The target is a putative enzyme resulting in alteration of gene expression, from the Terrabacteria group.

Target sequence: MYNVPQAIGPYSPYRKAGTLLFTSGQLPIDPETNELEDTFTDQCKRSLMNIQSILEKENLKMEDVIKTTVLLKDLSDFDEVNRLFEDFFEEPYPARTAFEVSKLPKNAMIEIEAIAFLK

Starting nanobody (numbered sequentially, not by an antibody scheme): QVQLVETGGGLVQPGGSLRLSCTASGFKVKLNAMNWVRQAPGKGLEWLSGIIGFGGTTYYADSVKGRFTISRDNAKNTLYLQMNSLQPDDTAVYFCAKSRPNIPRWMGDLGNIEYWGQGTQVTVSS

This is the structural model for those sequences.
Amino acid sequence: MYNVPQAIGPYSPYRKAGTLLFTSGQLPIDPETNELEDTFTDQCKRSLMNIQSILEKENLKMEDVIKTTVLLKDLSDFDEVNRLFEDFFEEPYPARTAFEVSKLPKNAMIEIEAIAFLK
Amino acid sequence: QVQLVETGGGLVQPGGSLRLSCTASGFKVKLNAMNWVRQAPGKGLEWLSGIIGFGGTTYYADSVKGRFTISRDNAKNTLYLQMNSLQPDDTAVYFCAKSRPNIPRWMGDLGNIEYWGQGTQVTVSS
Repeated sequence: MYNVPQAIGPYSPYRKAGTLLFTSGQLPIDPETNELEDTFTDQCKRSLMNIQSILEKENLKMEDVIKTTVLLKDLSDFDEVNRLFEDFFEEPYPARTAFEVSKLPKNAMIEIEAIAFLK
Repeated sequence: QVQLVETGGGLVQPGGSLRLSCTASGFKVKLNAMNWVRQAPGKGLEWLSGIIGFGGTTYYADSVKGRFTISRDNAKNTLYLQMNSLQPDDTAVYFCAKSRPNIPRWMGDLGNIEYWGQGTQVTVSS
């Protein structure tokens, strides 16, 4: 059973290099239905859950994430990103870059990539 | 509007089994931390089990581990508790609950429960 969306192109869901793991950008796609979640809140949760599923393949946890990059269709959603990050991460929080983009694949409202520390 | 409705309670003999159901509306069970909690007559609240939306990892209190199984049906937006080997001290009102943090360390912390169901009575008696 797949816990993350399958790659639809020439990329890997994640790669390892040295002590680091790099995820591809995770769209808020439900791996069971292959469809986007409908609200921003559910999309943000889904992207974070897809990252967690990738980490679990290498026996890592969200606490092992050291950096995230958050791509937003609308920066007005940033407060909700902050709220959800408090629900998914603990201190010390990962470093974070976030910015607004003109368009994301499949008209998603958010896309998140992560860098994690291999143990 | 968030709503949690428990069903499946009732009278059962010692050693018997029941399956409780909790139908959720206003949010998706698959994206949230969900819990079962009970209150025995004259007792405080006791957290029993939880399931985190991240891959559906399940957690159990020692008092029910091995006897109770939490599960969910995301298509029906429904949470379940399968209870086996029931004993008289399992008699309680059973609640379905949604908690906010999706962090394993916080499972079992009743202070994080955001929404409660109305509860369903389970009575284990001869």

All the structures and effects below are computed predictions rather than measurements, so real binding may differ.

Upon Arg100Asp in the binder's CDR3, the complex is predicted to form less readily than with the starting design. Arg100 makes salt bridges with the target's Glu86 and Asp87 and packs against Asp87, although it also lies near the target's Arg83. Aspartate would face those acids with a negative charge, which may be why the variant has no reliable pose. The starting design remains the reference, the best so far and the parent of each new variant.

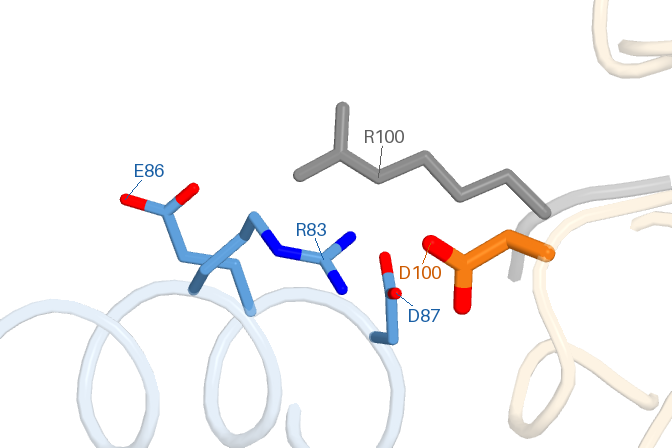
Arg100Asp laid onto the reference pose, with the old side chain gray, the new one orange and target residues Arg83, Glu86 and Asp87 blue. The close-ups each come from a single predicted structure, whose polar contacts are dashed; the text counts only contacts that most of the models share.

Leu31Val, in CDR1, is expected to impair binding. Leucine rests against Asp42 and Met49 on a target helix. Valine is still hydrophobic, but it is shorter and may not reach that surface. The variant cannot be placed with confidence, and Leu31 stays.

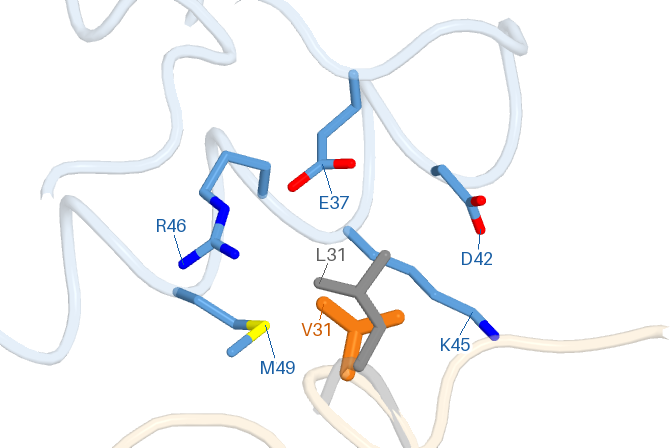
Leu31Val overlaid on the reference pose, beside target residues Asp42, Lys45, Arg46 and Met49.

After Arg105His, the binder is predicted to hold the target more loosely than the reference does. This CDR3 arginine lies against the target's Glu90 and forms a salt bridge with it. Histidine has less reach and is mostly uncharged at neutral pH, so it is a poor stand-in for that pairing. No convincing binding mode emerges.

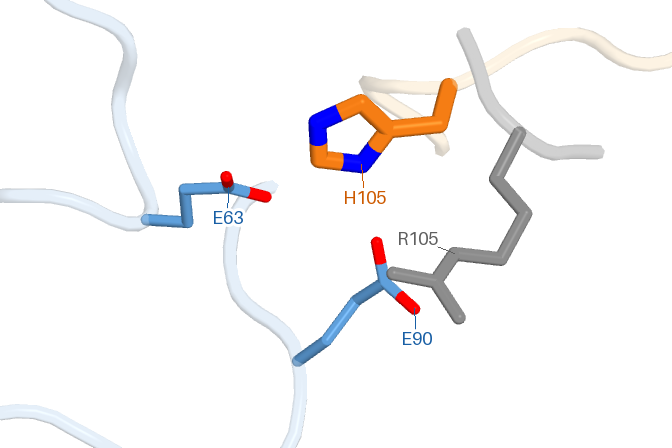
Arg105His laid onto the reference pose, with the target's Glu63 and Glu90.

With Leu31Gly, the modelled complex forms less readily. Glycine removes the side chain that covers the target's Asp42 and Met49, and it gives the CDR1 backbone more freedom. The binder's placement becomes uncertain, as it does with valine, so lost packing is the simplest explanation for both.

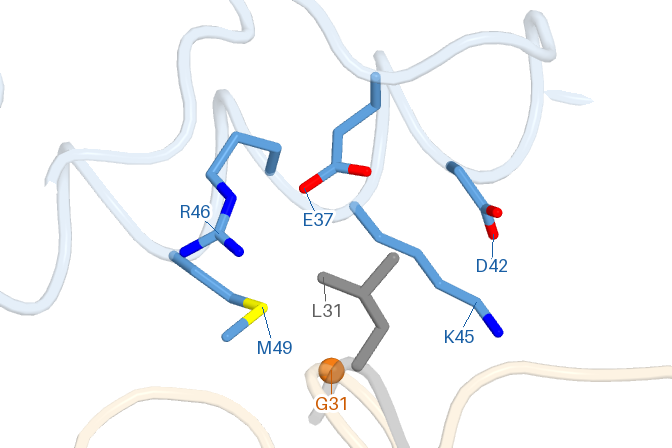
Leu31Gly superimposed on the reference pose, near target residues Asp42, Lys45, Arg46 and Met49.

Lys28Arg weakens predicted binding. In the reference, this CDR1 lysine forms salt bridges with the target's Glu37 and Asp38. Arginine keeps the positive charge, yet the variant has no dependable pose. Its larger, flat end group might fit less well, but the contacts do not explain the result.

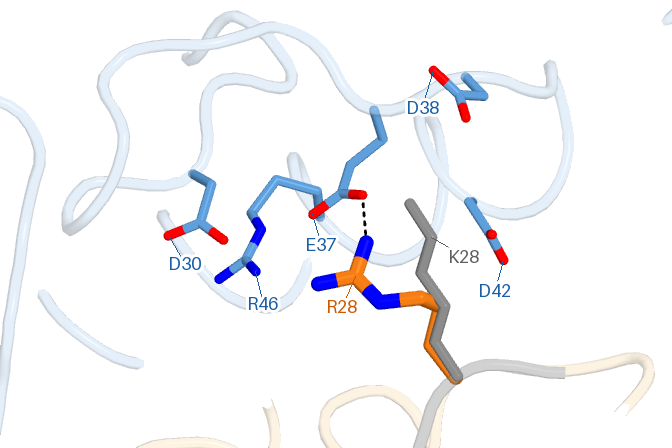
Lys28Arg among the target's Asp30, Glu37, Asp38, Asp42 and Arg46.

After Lys28Tyr, the binder's expected grip is looser than that of the reference. A neutral aromatic ring cannot replace the salt bridges to the target's Glu37 and Asp38, and the complex is too uncertain to show what it does instead. Taken with arginine, this suggests that side-chain shape matters here, perhaps along with charge. Lys28 is kept.

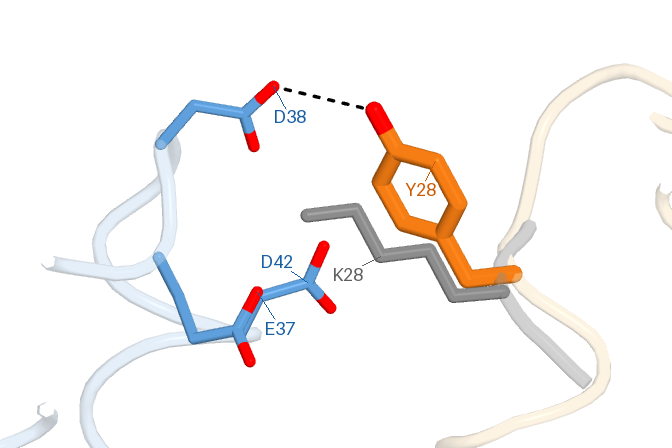
Lys28Tyr beside target residues Glu37, Asp38 and Asp42.

Upon Ile103Thr, the complex is computed to form less readily. Ile103, in CDR3, nestles against the target's Asp87, Phe88 and Glu90. Threonine has similar branching but is smaller and polar, and it yields no well-defined pose. Even among acidic neighbours, this spot appears to need nonpolar bulk.

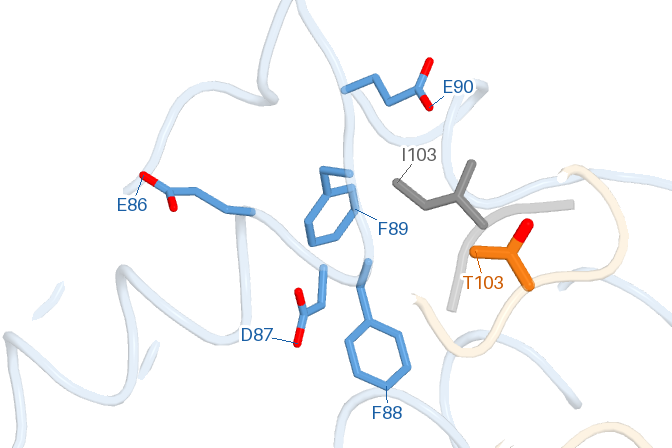
Ile103Thr with the target stretch from Glu86 to Glu90.

Phe54Pro, in CDR2, is predicted to improve binding greatly. Phenylalanine contacts Met49 and Gln52 on the target helix, while proline keeps both and adds Ser53. Elsewhere, the binder's Leu31 gains packing against the target's Arg46, though Lys28 gives up its salt bridge to the target's Asp38. The compact ring may let CDR2 sit closer to the helix while steadying the loop. This variant becomes the reference.

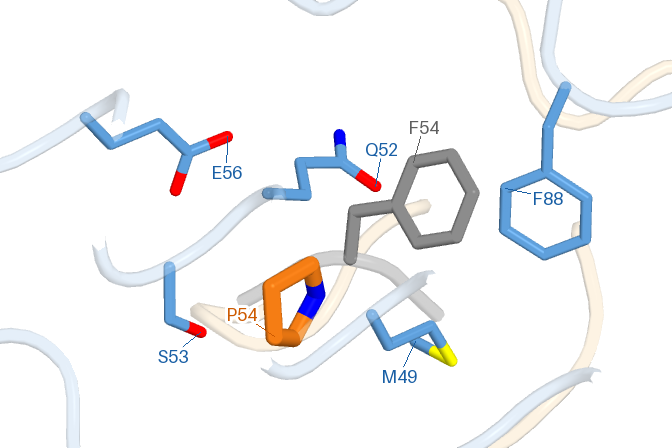
Phe54Pro with target residues Met49, Gln52, Ser53, Glu56 and Phe88.

After Arg105Asn, the binder is expected to hold on far more loosely than the new reference does. With Pro54 in place, Arg105 makes salt bridges to both Glu63 and Glu90 of the target. Asparagine can form hydrogen bonds, but it is short and neutral, and probably cannot serve these carboxylates as arginine does. The variant finds no trustworthy pose.

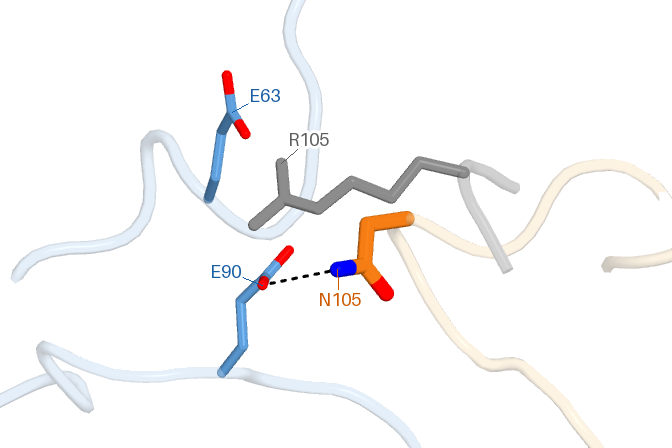
Arg105Asn near the target's Glu63 and Glu90.

With Arg100Trp, the predicted complex forms much less readily. Arginine's salt bridge and packing with the target's Asp87 give way to an indole that lies against the target's Lys45, Leu84 and Phe88 and hydrogen bonds to the Leu84 backbone. The binder's Arg105 also gains packing against target Glu90. However, Pro54 loses touch with the target's Gln52 and Ser53, and the binder's Asn102 loses its backbone hydrogen bond to Asp87. The new contacts apparently cannot make up for the missing charge and the disturbance elsewhere.

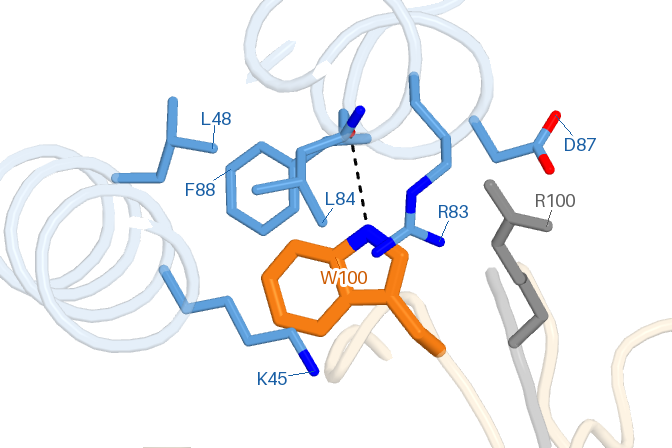
Arg100Trp among target residues Lys45, Leu48, Arg83, Leu84, Asp87 and Phe88.

Arg105Tyr is expected to impair binding severely. Tyrosine offers more reach than histidine or asparagine, but it cannot form salt bridges with the target's Glu63 and Glu90, and the binder again has no clear placement. Loss of a steady positive charge is what all three replacements share, making it the likely cause.

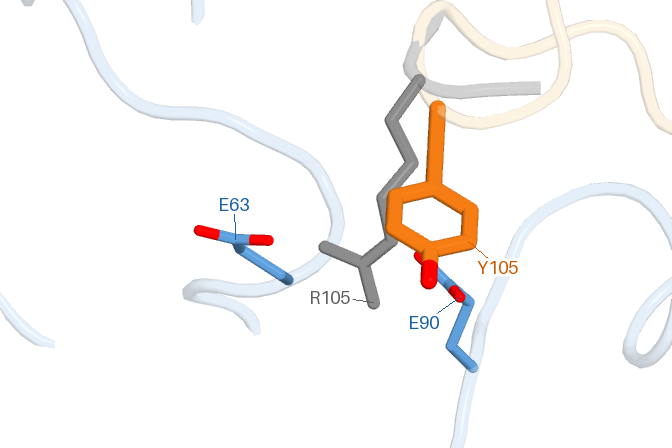
Arg105Tyr overlaid on the reference pose, beside target residues Glu63 and Glu90.

After Gly55Pro, the modelled hold on the target is far looser than in the reference. This CDR2 glycine has no consistent target contact, and proline only grazes the target's Glu56. Lys28 recovers its salt bridge to target Asp38, but the neighbouring Pro54 comes away from Gln52 and Ser53 on the target helix. Glycine may allow a backbone shape that seats Pro54, which would make it important without touching the target itself.

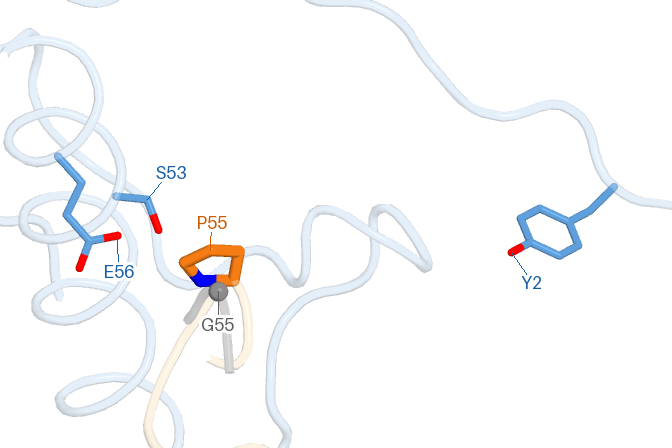
Gly55Pro with the target's Tyr2, Ser53 and Glu56.

Upon Arg100Asn, the complex is predicted to form far less readily. A neutral amide would relieve any repulsion from the target's Arg83, but it also forfeits the salt bridge to the target's Asp87, and no credible pose results. Pairing with Asp87 seems to be worth more than avoiding the nearby positive charge.

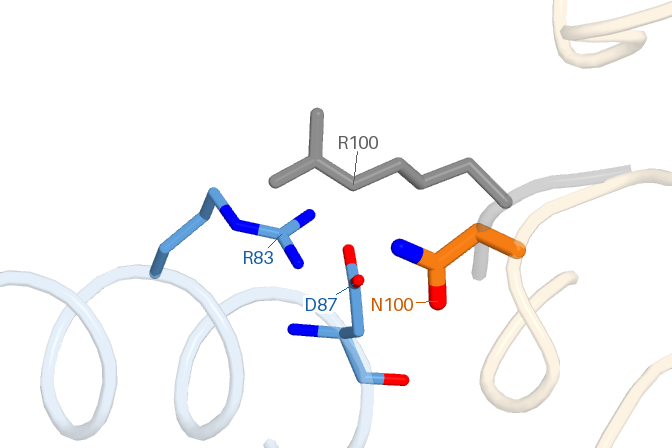
Arg100Asn laid onto the reference pose, with target residues Arg83 and Asp87.

Trp106Pro, in CDR3, sharply reduces computed binding. Tryptophan both leans on the target's Glu90 and hydrogen bonds to it, whereas proline makes no lasting contact. The binder's Arg105 also loses its salt bridge to Glu90, and Pro54 slips off the target's Gln52 and Ser53, although Lys28 regains its pairing with target Asp38. Proline may be reshaping the loop as well as removing a useful side chain.

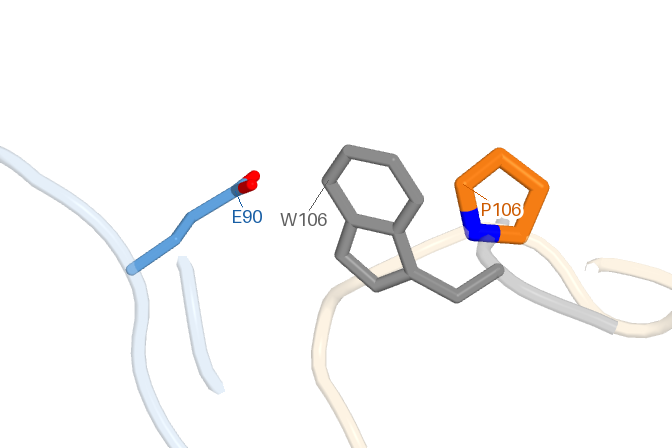
Trp106Pro next to the target's Glu90.

After Arg100Glu, the binder is predicted to hold on much more loosely than the reference does. Glutamate puts a negative charge where arginine pairs with the target's Asp87, and the binding mode is left unresolved. Any attraction to the target's Arg83 or Lys45 appears insufficient. Acidic, neutral polar and aromatic replacements all fall short of Arg100, which stays.

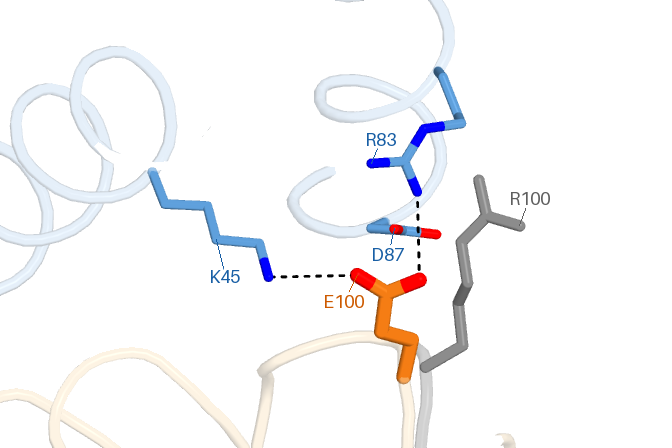
Arg100Glu with target residues Lys45, Arg83 and Asp87.

With Leu31Glu, the complex is expected to form far less readily. In the current reference, leucine packs among the target's Asp42, Lys45, Arg46 and Met49. The basic residues might look like partners for glutamate, but their long side chains also provide nonpolar surface, and burying a carboxylate near Asp42 would be costly. The variant has no reliable pose, consistent with a site that needs a sizeable hydrophobic residue.

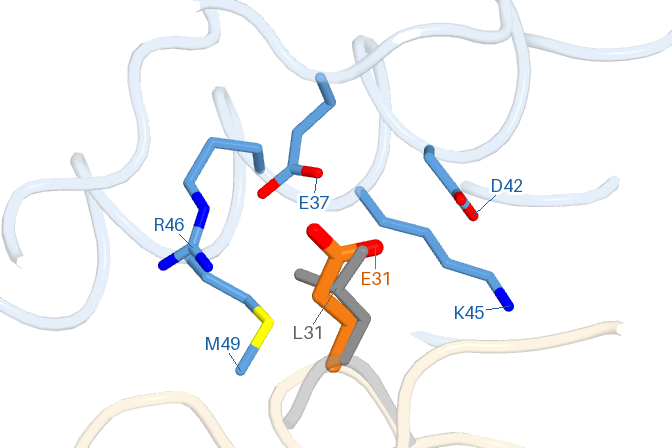
Leu31Glu superimposed on the reference pose, among the target's Glu37, Asp42, Lys45, Arg46 and Met49.

Lys30Ser, in CDR1, improves predicted binding. The lysine forms a salt bridge with the target's Asp30 but sits close to the target's positively charged Arg46. Serine hydrogen bonds to Arg46 instead. The binder's Lys28 takes over the bridge to Asp30 and packs against target Glu37, though it now lies near Arg46 itself, and Asn102 loses its backbone hydrogen bond to target Asp87. Turning a repulsion into a hydrogen bond plausibly accounts for the gain. Lys30Ser/Phe54Pro becomes the reference.

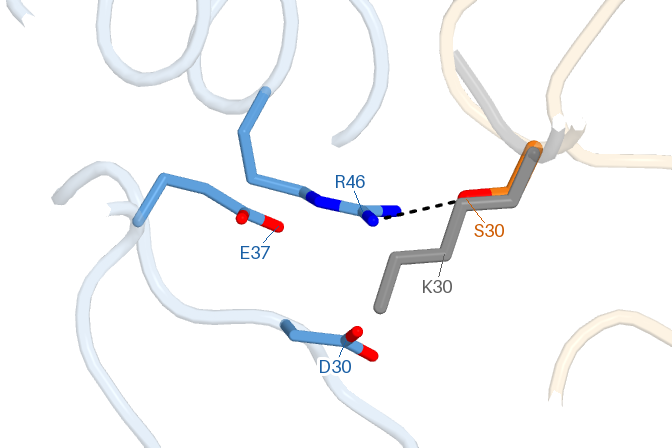
Lys30Ser with target residues Asp30, Glu37 and Arg46.

After Pro101Arg, the binder is expected to hold the target more tightly than the reference does. This CDR3 proline rests on the target's Asp87 and Phe88, while arginine hydrogen bonds to the backbone of the target's Glu86. Further along the loop, Asn102 recovers its backbone bond to Asp87, Ile103 gains packing against Phe88, and Trp106 hydrogen bonds to target Glu90. Lys28 loses its bridge to target Asp30. The benefit may come from the new side chain, from freeing the backbone, or from both, and the substitution is kept.

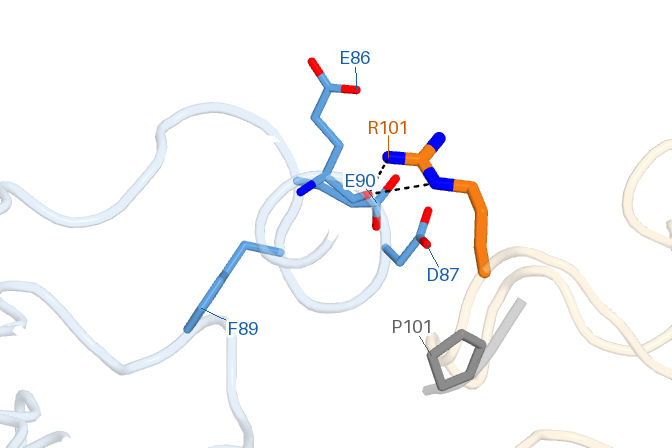
Pro101Arg, with the earlier binder laid onto the new pose, beside the target's Glu86, Asp87, Phe89 and Glu90.

The best design overall is Lys30Ser/Phe54Pro/Pro101Arg, which has a confidently modelled interface and is predicted to bind far better than the starting nanobody.

Its sequence: QVQLVETGGGLVQPGGSLRLSCTASGFKVSLNAMNWVRQAPGKGLEWLSGIIGPGGTTYYADSVKGRFTISRDNAKNTLYLQMNSLQPDDTAVYFCAKSRRNIPRWMGDLGNIEYWGQGTQVTVSS

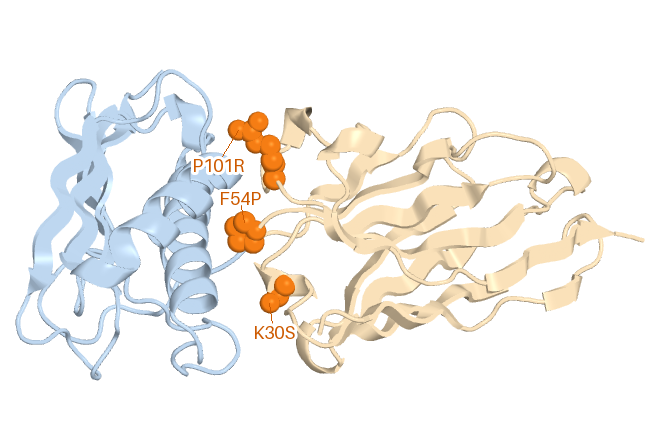
The whole final complex, with the target pale blue, the binder pale orange and the side chains of Lys30Ser/Phe54Pro/Pro101Arg as orange spheres.

Along the target helix from Asp42 to Ser53, the predictions favor close packing by CDR1 and CDR2. That means leucine at binder position 31 rather than a smaller or acidic residue, and a compact proline at 54 rather than phenylalanine, with glycine kept at 55. Serine suits position 30 better than lysine beside the target's Arg46, while lysine at 28 pairs with target Glu37 and is preferred to arginine or tyrosine. Asn32 and the framework residue Asn74 hydrogen bond to the target's Lys45 and Glu32 respectively, although no variant tests them.

On the target's acidic stretch from Glu86 to Glu90, the predictions favor a CDR3 that combines positive charge with nonpolar bulk. Arg100 and Arg105 supply the salt bridges, Arg101 and Asn102 bond to the target backbone, Ile103 packs against the target's Phe88 and Phe89, and Trp106 hydrogen bonds to Glu90. The changes to avoid are removing or reversing the charge at binder positions 100 and 105, making 103 small and polar, and putting proline at 55 or 106.